# Fitting a minibinder to a hydrophobic patch with an acidic rim

Hydrophobic side chains favor being buried, while carboxylates are costly to take out of water unless a partner offers a positive charge or a hydrogen bond. A binder has to deal with both at this site on a catechol 2,3-dioxygenase-like lactoylglutathione lyase family enzyme, where a helix and nearby strands present nonpolar residues among glutamates and glutamines.

The target sequence: MIEGLYETHIQVSNLENAVQFYTQILGLEFAHYDETRPIAFLWIGENKKAMLGLWEQQGDLHKTHFAFSCSKDFILNNANTFLDKNGLKAYNFLKDGSNEPMVFAWMPALALYFDDPDGNQLEFIHILKGKCQPELGVLSYKEWQKINSL

The starting minibinder, 91 residues long: METFRLKEGEVSVRLTRDDETGRIYSVMEIDGRPVFARLRKLPDGRLKLTLIFSTEEKSAAKKAILPNDDLESIAKRMVKAAKELYEEFLQ

Predicted structure:
Amino acid sequence: MIEGLYETHIQVSNLENAVQFYTQILGLEFAHYDETRPIAFLWIGENKKAMLGLWEQQGDLHKTHFAFSCSKDFILNNANTFLDKNGLKAYNFLKDGSNEPMVFAWMPALALYFDDPDGNQLEFIHILKGKCQPELGVLSYKEWQKINSL
Amino acid sequence: METFRLKEGEVSVRLTRDDETGRIYSVMEIDGRPVFARLRKLPDGRLKLTLIFSTEEKSAAKKAILPNDDLESIAKRMVKAAKELYEEFLQ
Repeated sequence: MIEGLYETHIQVSNLENAVQFYTQILGLEFAHYDETRPIAFLWIGENKKAMLGLWEQQGDLHKTHFAFSCSKDFILNNANTFLDKNGLKAYNFLKDGSNEPMVFAWMPALALYFDDPDGNQLEFIHILKGKCQPELGVLSYKEWQKINSL
Repeated sequence: METFRLKEGEVSVRLTRDDETGRIYSVMEIDGRPVFARLRKLPDGRLKLTLIFSTEEKSAAKKAILPNDDLESIAKRMVKAAKELYEEFLQ
């Protein structure tokens, strides 16, 4: 039946700038431009697995949230430097003033957030191996490791 | 609707002009891969071209201002800009 999420749209204020951000900064590959909407489609991941649509709108934009699947190593060791080099502010779910990636223990998943230039909330996420532990809430990766003897 | 196609080496473009609005739609490829190609009419009537070519590894962009004349002339200028973009991309 349903095998996955293939495509979603987000609103952007300037299509040229948004396509450049998602291709040049985030490394997505341009797929197709439908000038009539207008909307630009970008590939997410390898081999045409999924798409992001950038839909240019005038006026107030509807802000959207979604997450990119990433490796654990990238989120733990590279994502903050990557975002900082590109002038982007990383934050975590707790909004505690730090940029420490956090674990949603119920999944479990490791996550880090940032915004695109139009205020869409982006996320790097990695699904962790282990038990679902909803009672732990949201915690640091180090604390999650200690609880699970990793 | 008026259509014009041009292919030079690895660069191709197809332009379509809407007779009612004057809007020009473009489909452009370099080496069989799609190029983001947008023409936007400026207040003075000229066209602002934005080209973005990307792969998983890198991306390059080029902007140019073109006269808004016949499709053949526009296509030739776009292909020239795309060749320059591709040369920069390959560096």

Every structure and outcome here is computed, and none rests on a binding measurement. Each round makes one or more replacements in the running best, which at first is the starting design.

## The central strands and their surroundings

In the starting model, binder Phe36 on strand 4 nestles among target Leu15, Glu16, Val19, Phe30, Tyr33 and Ala40. Farther along that strand, Arg38 forms salt bridges with target Glu16 and Glu56, and Arg40 pairs with target Glu16. Binder strands 5 and 6 lie against the target helix.

Round 1 makes Glu8Val/Ser26Ala/Ala60Val/Ser73Thr, which comes out far behind in the prediction. Of these binder residues, only Ser26 on strand 3 reaches the target, grazing Glu35. The variant cannot be placed reliably, and the old contacts do not explain why.

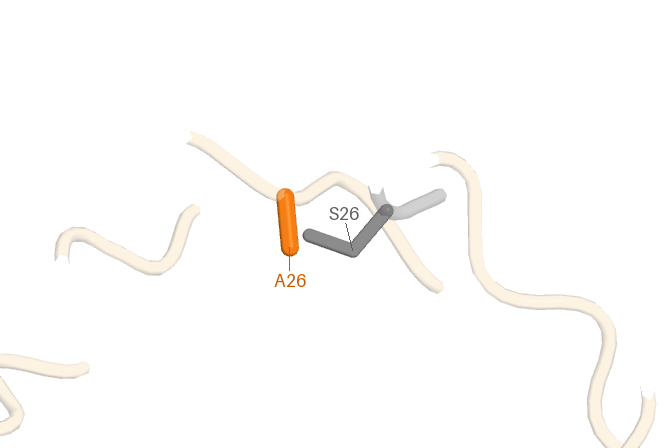
Ser26Ala, with no target residue near enough to draw; close-ups show the old side chain in gray, the new one in orange and target residues in blue. The close-ups each come from a single predicted structure, whose polar contacts are dashed; the text follows the consensus of the predictions, so the two can differ.

In round 2, Phe36Val/Ala37Trp/Arg40Tyr/Ile52His is predicted to be very harmful. It shrinks the binder's central aromatic residue, removes the Arg40 charge that pairs with target Glu16, and puts a more polar ring where Ile52 meets target Val19 and Gln20. No dependable binding arrangement emerges, and any of the replacements could contribute.

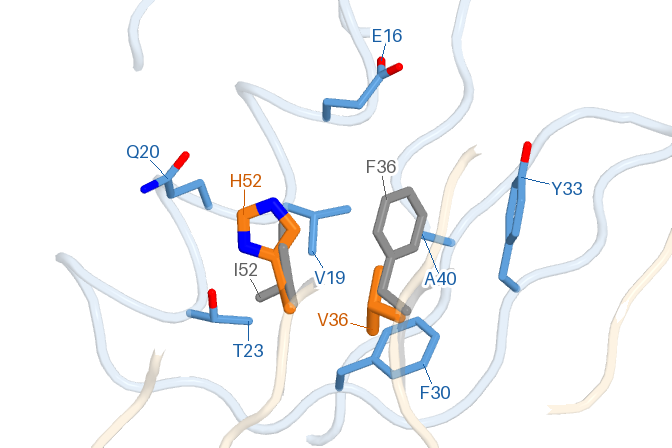
Phe36Val and Ile52His, laid onto the earlier design's pose, near target Val19, Gln20, Phe30 and Tyr33.

Round 3, Ser26Asn/Arg38Leu/Arg40Met/Ser59Gln, is much less likely to bind, by the model. Leucine and methionine cannot form the arginines' salt bridges with target Glu16 and Glu56. Uncompensated acids are a plausible cause, although the variant's position is too uncertain to confirm this and the serines change too.

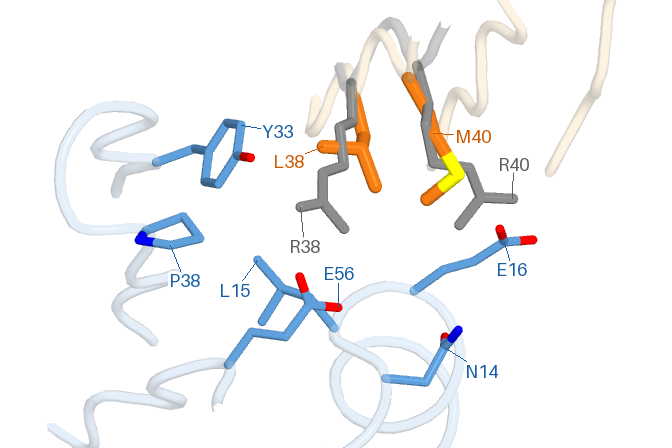
Arg38Leu and Arg40Met beside target Glu16, Tyr33 and Glu56.

Round 4 brings Tyr25Phe/Ala37Ser/Ile52Leu/Ser54Val and is predicted to diminish binding sharply. On binder strand 5, Ser54 hydrogen-bonds to the backbone of target Phe30; valine keeps the contact with target Thr23 but has no hydroxyl for that bond. Binder Leu52 meets target Glu16 in place of Gln20, the binder shifts, and its Arg40 loses the salt bridge to Glu16. Modest replacements can add up to a different fit.

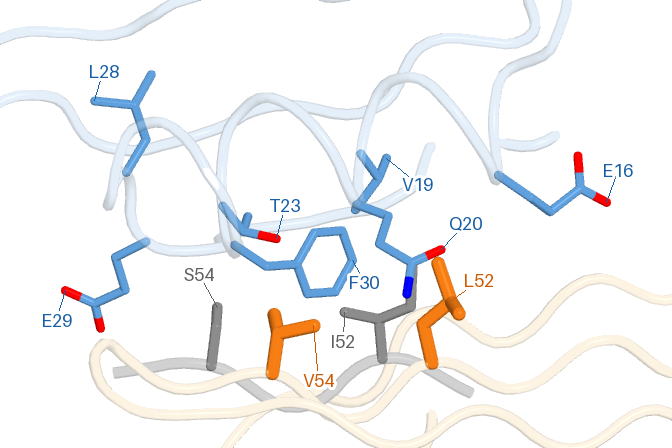
Ile52Leu and Ser54Val with target Glu16, Val19, Gln20, Thr23 and Phe30.

With Val35Leu/Thr50Lys/Ile52Met/Thr55Lys, round 5 falls behind in the prediction. Binder Lys50 and Met52 both rest against target Glu16, but the lysine forms no salt bridge. Meanwhile, binder Ser54 loses its hold on target Thr23 and the Phe30 backbone, and binder Phe36 leaves target Ala40. Those indirect losses may account for the decline.

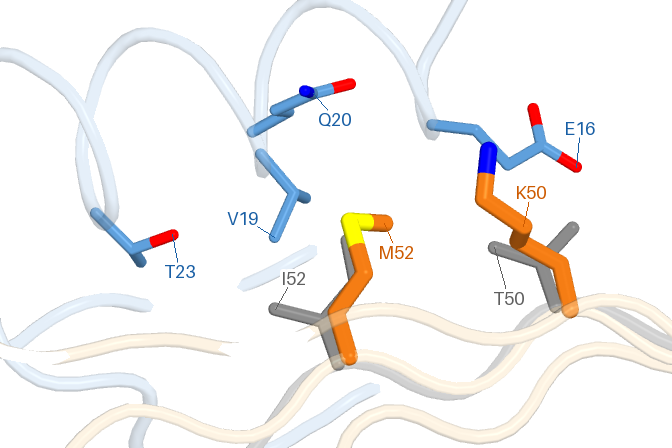
Ile52Met and Thr50Lys alongside target Glu16, Val19, Gln20 and Thr23.

Round 6 makes Phe36Leu alone, and it is predicted to be very harmful. Leucine still reaches target Val19, Phe30 and Tyr33, but no longer Leu15, Glu16 or Ala40. Being hydrophobic is apparently not enough here: the broad, flat ring spans a surface that the smaller branched side chain cannot cover. The starting design remains the running best.

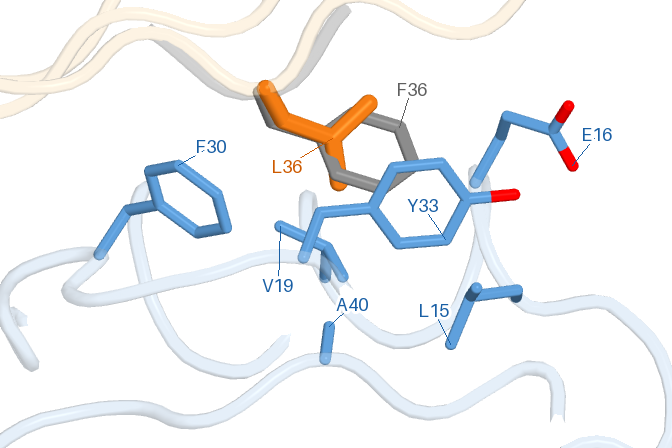
Phe36Leu among target Leu15, Glu16, Val19, Phe30, Tyr33 and Ala40.

## The flanking strands, 3 and 6

Round 7, Arg23Lys/Val27Asn/Glu57Lys/Ala61Thr, comes out ahead in the prediction. On strand 6, Ala61 only skims target Gln20, whereas threonine settles against it and hydrogen-bonds to target Gln24. Binder Ser59 also gains a hydrogen bond to target Thr23. Threonine's methyl and hydroxyl seem well suited to this polar helix face. The other new residues make no lasting target contact, but their effects cannot be separated from its own. All four replacements enter the running best.

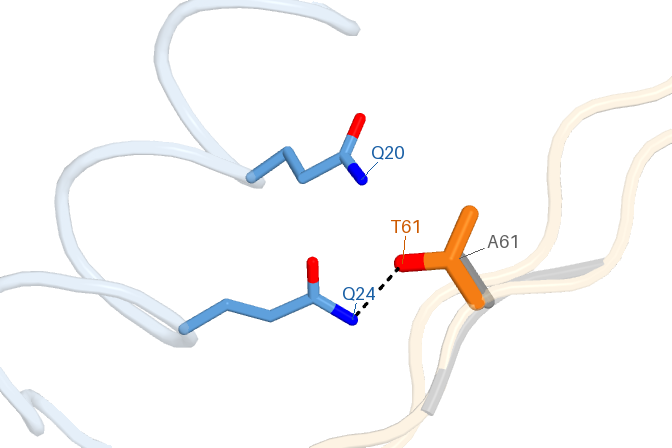
Ala61Thr next to target Gln20 and Gln24.

In round 8, Ser26Tyr/Ala37Ile/Thr50Asn/Ser59Gln is much less likely to bind, by the model. In the running best, the backbone of Ser26 hydrogen-bonds to target Glu35, Thr50 leans on target Glu16, and Ser59 fits against target Thr23 and Gln24. Larger side chains at the serine positions may disturb this fit, but there is no trustworthy placement to inspect.

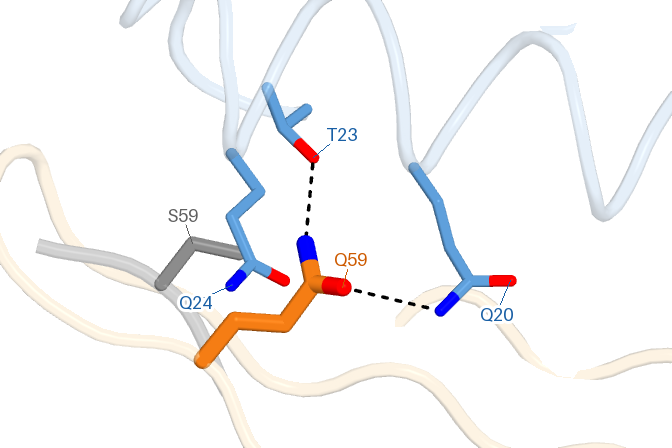
Ser59Gln with target Gln20, Thr23 and Gln24.

Tyr25Phe, in round 9, is predicted to be harmless, with no real gain. Either ring on strand 3 lies against target Glu35, so the hydroxyl appears dispensable. This also suggests that round 4 suffers mainly from its other replacements. The running best keeps tyrosine.

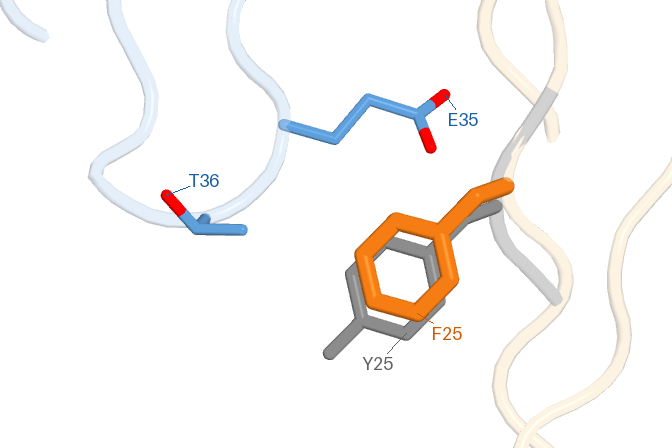
Tyr25Phe beside target Glu35 and Thr36.

Round 10 makes Thr61Ser and comes out about level in the prediction. Serine keeps the hydrogen bond to target Gln24 and trades packing for a hydrogen bond at target Gln20, while binder Ser59 loses its bond to target Thr23. Either small hydroxyl side chain seems to serve, and Thr61 stays.

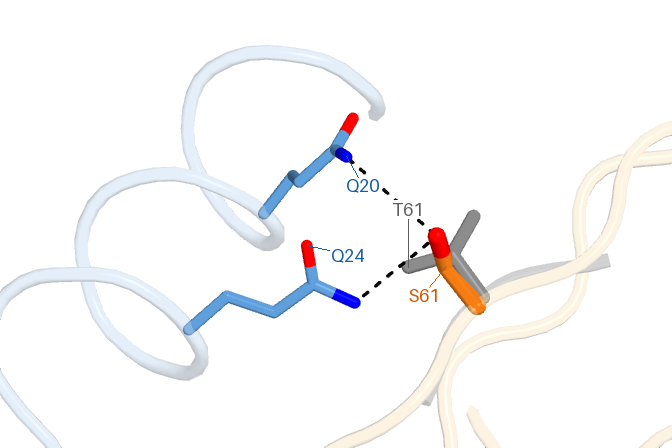
Thr61Ser facing target Gln20 and Gln24.

## The loops and the charged rim

Round 11, Val35Gln/Glu56Asn/Ser59His/Ala60Asn, is predicted to diminish binding. The binder's own Glu56 sits in a loop near target Glu29 and Glu46, so a neutral residue should ease repulsion. However, binder His59 and Asn60 now both engage target Gln24, and position 59 loses target Thr23. Binder Pro34 also leaves target Ala31, and binder Thr61 stops resting against target Gln20. These losses may outweigh any electrostatic relief.

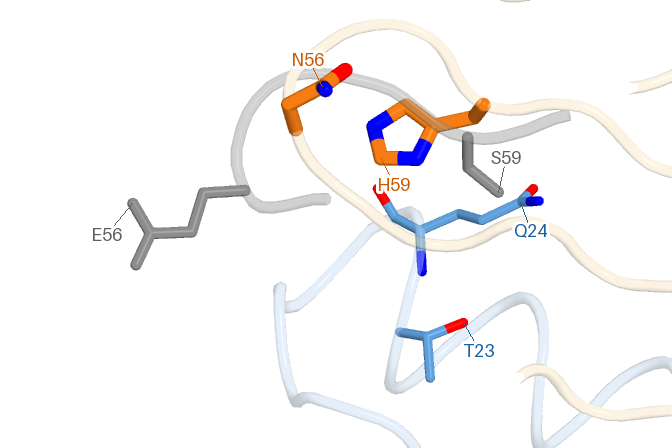
Ser59His and Glu56Asn, with the old binder laid onto the new pose and target Thr23 and Gln24 drawn.

The charge reversal Arg38Glu puts round 12 far behind in the prediction. Arginine pairs with target Glu16 and Glu56 and hydrogen-bonds to target Tyr33. Glutamate still touches that tyrosine but brings negative charge up to the same acids. Binder Lys48 picks up a salt bridge to target Glu16, apparently too little to offset turning attraction into repulsion.

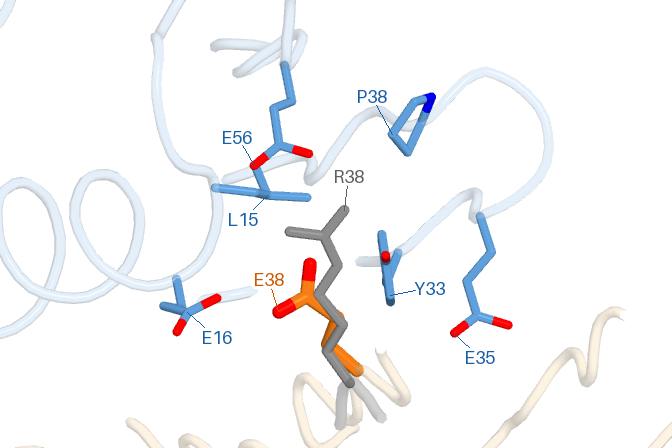
Arg38Glu amid target Glu16, Tyr33 and Glu56.

In round 13, Tyr25Arg/Val35Leu/Ala37Tyr/Arg40Ser is predicted to be harmful. Binder Arg25 lies along target Glu35 without forming a salt bridge, and binder Tyr37 gains contact with target Tyr33. Ser40, though, is short and neutral, and the arginine's salt bridges to target Glu16 and Glu56 disappear. That is a likely cost, alongside contacts lost by binder Phe36, Arg38 and Ser59.

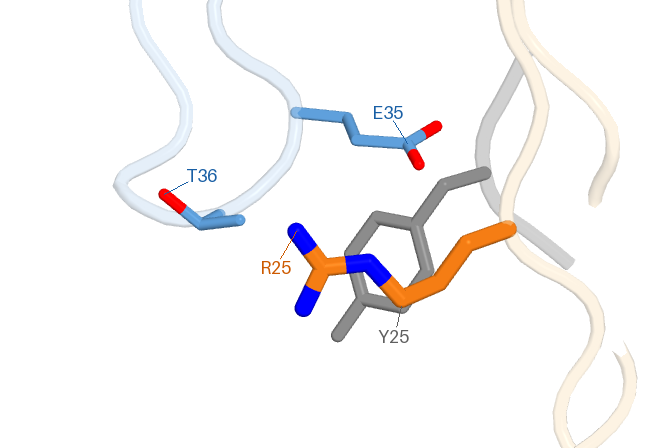
Tyr25Arg near target Glu35 and Thr36.

Round 14 changes only Val35Arg, leaving the design much less likely to bind, by the model. Both residues at this loop position merely brush target Phe30. The differences lie elsewhere: binder Pro34 loses target Ala31, binder Phe36 loses target Ala40, and binder Ser59 loses its hydrogen bond to target Thr23. Valine may help shape the loop that positions its neighbors.

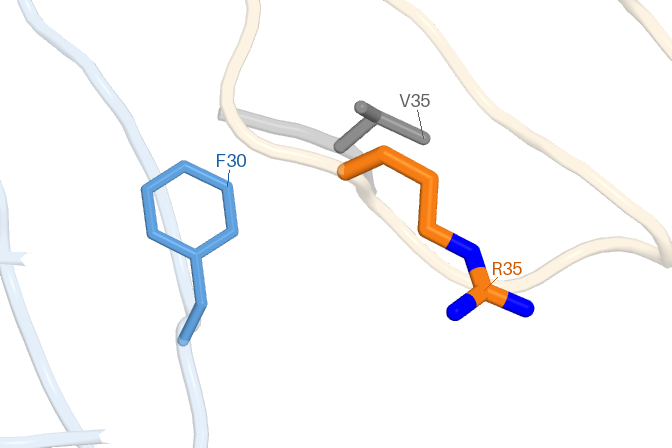
Val35Arg beside target Phe30.

## Strand 5 and the target helix

Ile24Pro/Val35Met/Ala37Arg/Ile52Arg, in round 15, is predicted to diminish binding greatly. Arginine puts a charge where binder Ile52 covers target Val19 and Gln20, and proline removes a backbone hydrogen-bond donor from strand 3. Either could be disruptive, but the model finds no convincing placement, so the cause stays open.

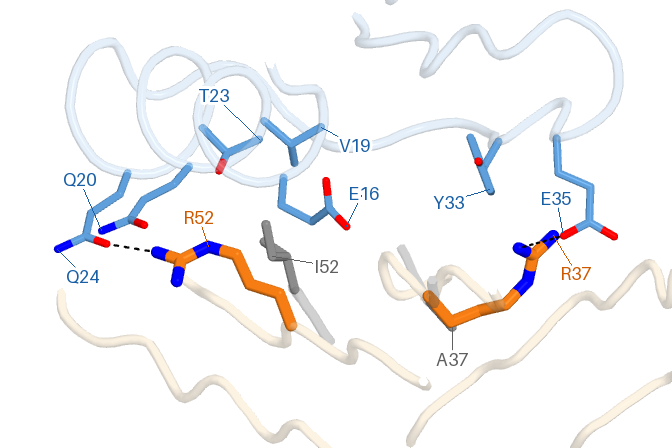
Ile52Arg and Ala37Arg with target Val19, Gln20, Tyr33 and Glu35.

Round 16 makes Ser54Phe, which lands far behind in the prediction. The ring touches target Val19, Thr23 and Phe30, but the hydrogen bond to the Phe30 backbone is gone. Although binder Ser59 and Thr61 gain bonds to target Gln20, binder Ser26, Phe36 and Arg38 all give up contacts. The extra bulk seems to unsettle the wider interface, so more local contact need not mean a better fit.

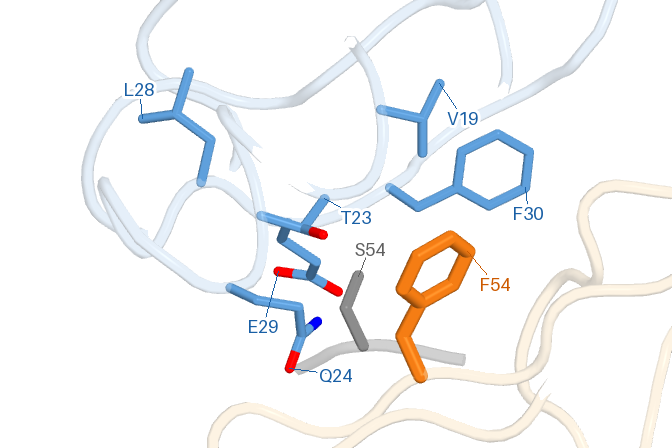
Ser54Phe against target Val19, Thr23 and Phe30.

In round 17, Arg38Asn/Ser54Lys/Thr61His/Lys63His is predicted to be very harmful. Binder Asn38 offers target Glu16 a hydrogen bond in place of the arginine's salt bridges, and binder Lys54 lacks the bond to the target Phe30 backbone. New contacts appear, including a salt bridge from binder Arg14 to target Glu35, but binder Phe36 loses target Tyr33 and Ala40. Peripheral gains apparently cannot repay losses at the center.

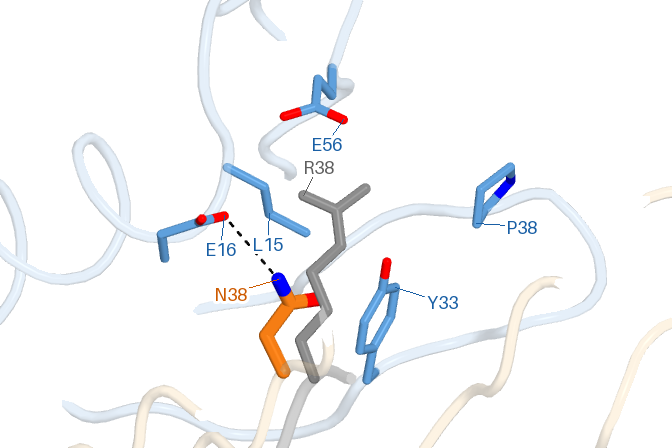
Arg38Asn with target Glu16, Tyr33 and Glu56.

Round 18 makes Thr55Lys, which is predicted to boost binding. Threonine at this end of strand 5 grazes target Gly27 and Glu29, and lysine grazes only Glu29. Binder Lys57 gains contact with target Glu46, while binder Thr61 loses its hydrogen bond to target Gln24. With no new salt bridge, the contacts offer little explanation, though longer-range attraction to the acidic rim is plausible. The same replacement appears in round 5, where its companions or the earlier background may mask a benefit. Lys55 joins the running best.

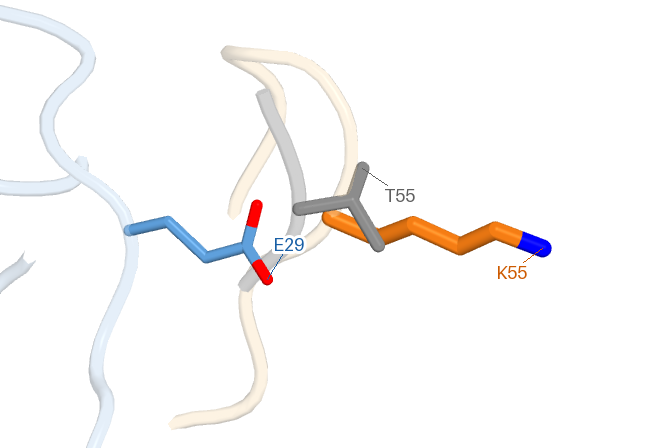
Thr55Lys near target Glu29.

## The interface as a whole

The best design overall carries Arg23Lys/Val27Asn/Thr55Lys/Glu57Lys/Ala61Thr. It comes out far ahead of the start in the prediction, and its interface is modelled with confidence.

Its sequence: METFRLKEGEVSVRLTRDDETGKIYSNMEIDGRPVFARLRKLPDGRLKLTLIFSKEKKSATKKAILPNDDLESIAKRMVKAAKELYEEFLQ

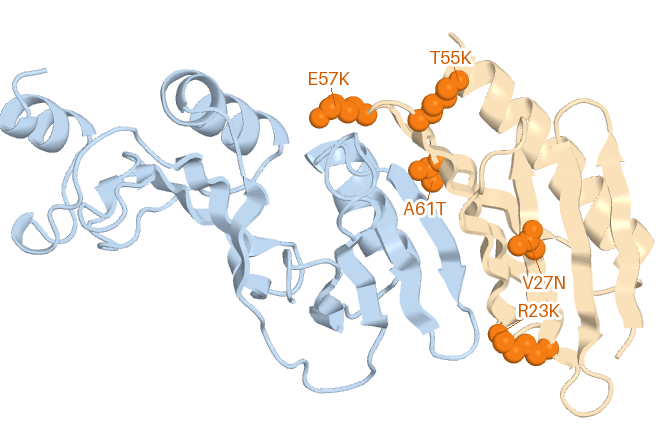
The final complex, with the target in pale blue, the binder in pale orange and side chains that differ from the start as orange spheres.

The predictions favor a broad aromatic ring at binder position 36, covering the patch around target Val19, Phe30 and Tyr33, with arginine at 38 to meet target Glu16 and Glu56. Arginine at 40 and isoleucine at 52 also look suitable, although they are only ever replaced in combination. At binder position 54, the model prefers a small serine that can hydrogen-bond to the target backbone, and at 35 it prefers valine, probably for structural support.

Around that center, the predictions favor small hydroxyl side chains facing the target helix: threonine or serine at binder position 61 and, less certainly, serine at 59. Tyrosine and phenylalanine serve equally at 25. Lysine is favored at 55, and perhaps at 57, near target Glu29 and Glu46. The changes to avoid, by the model, are shrinking the ring at 36, placing an acid at 38, adding bulk at 54 and putting arginine at 35. Even against this acidic surface, added positive charge is predicted to help only where it leaves the central fit intact.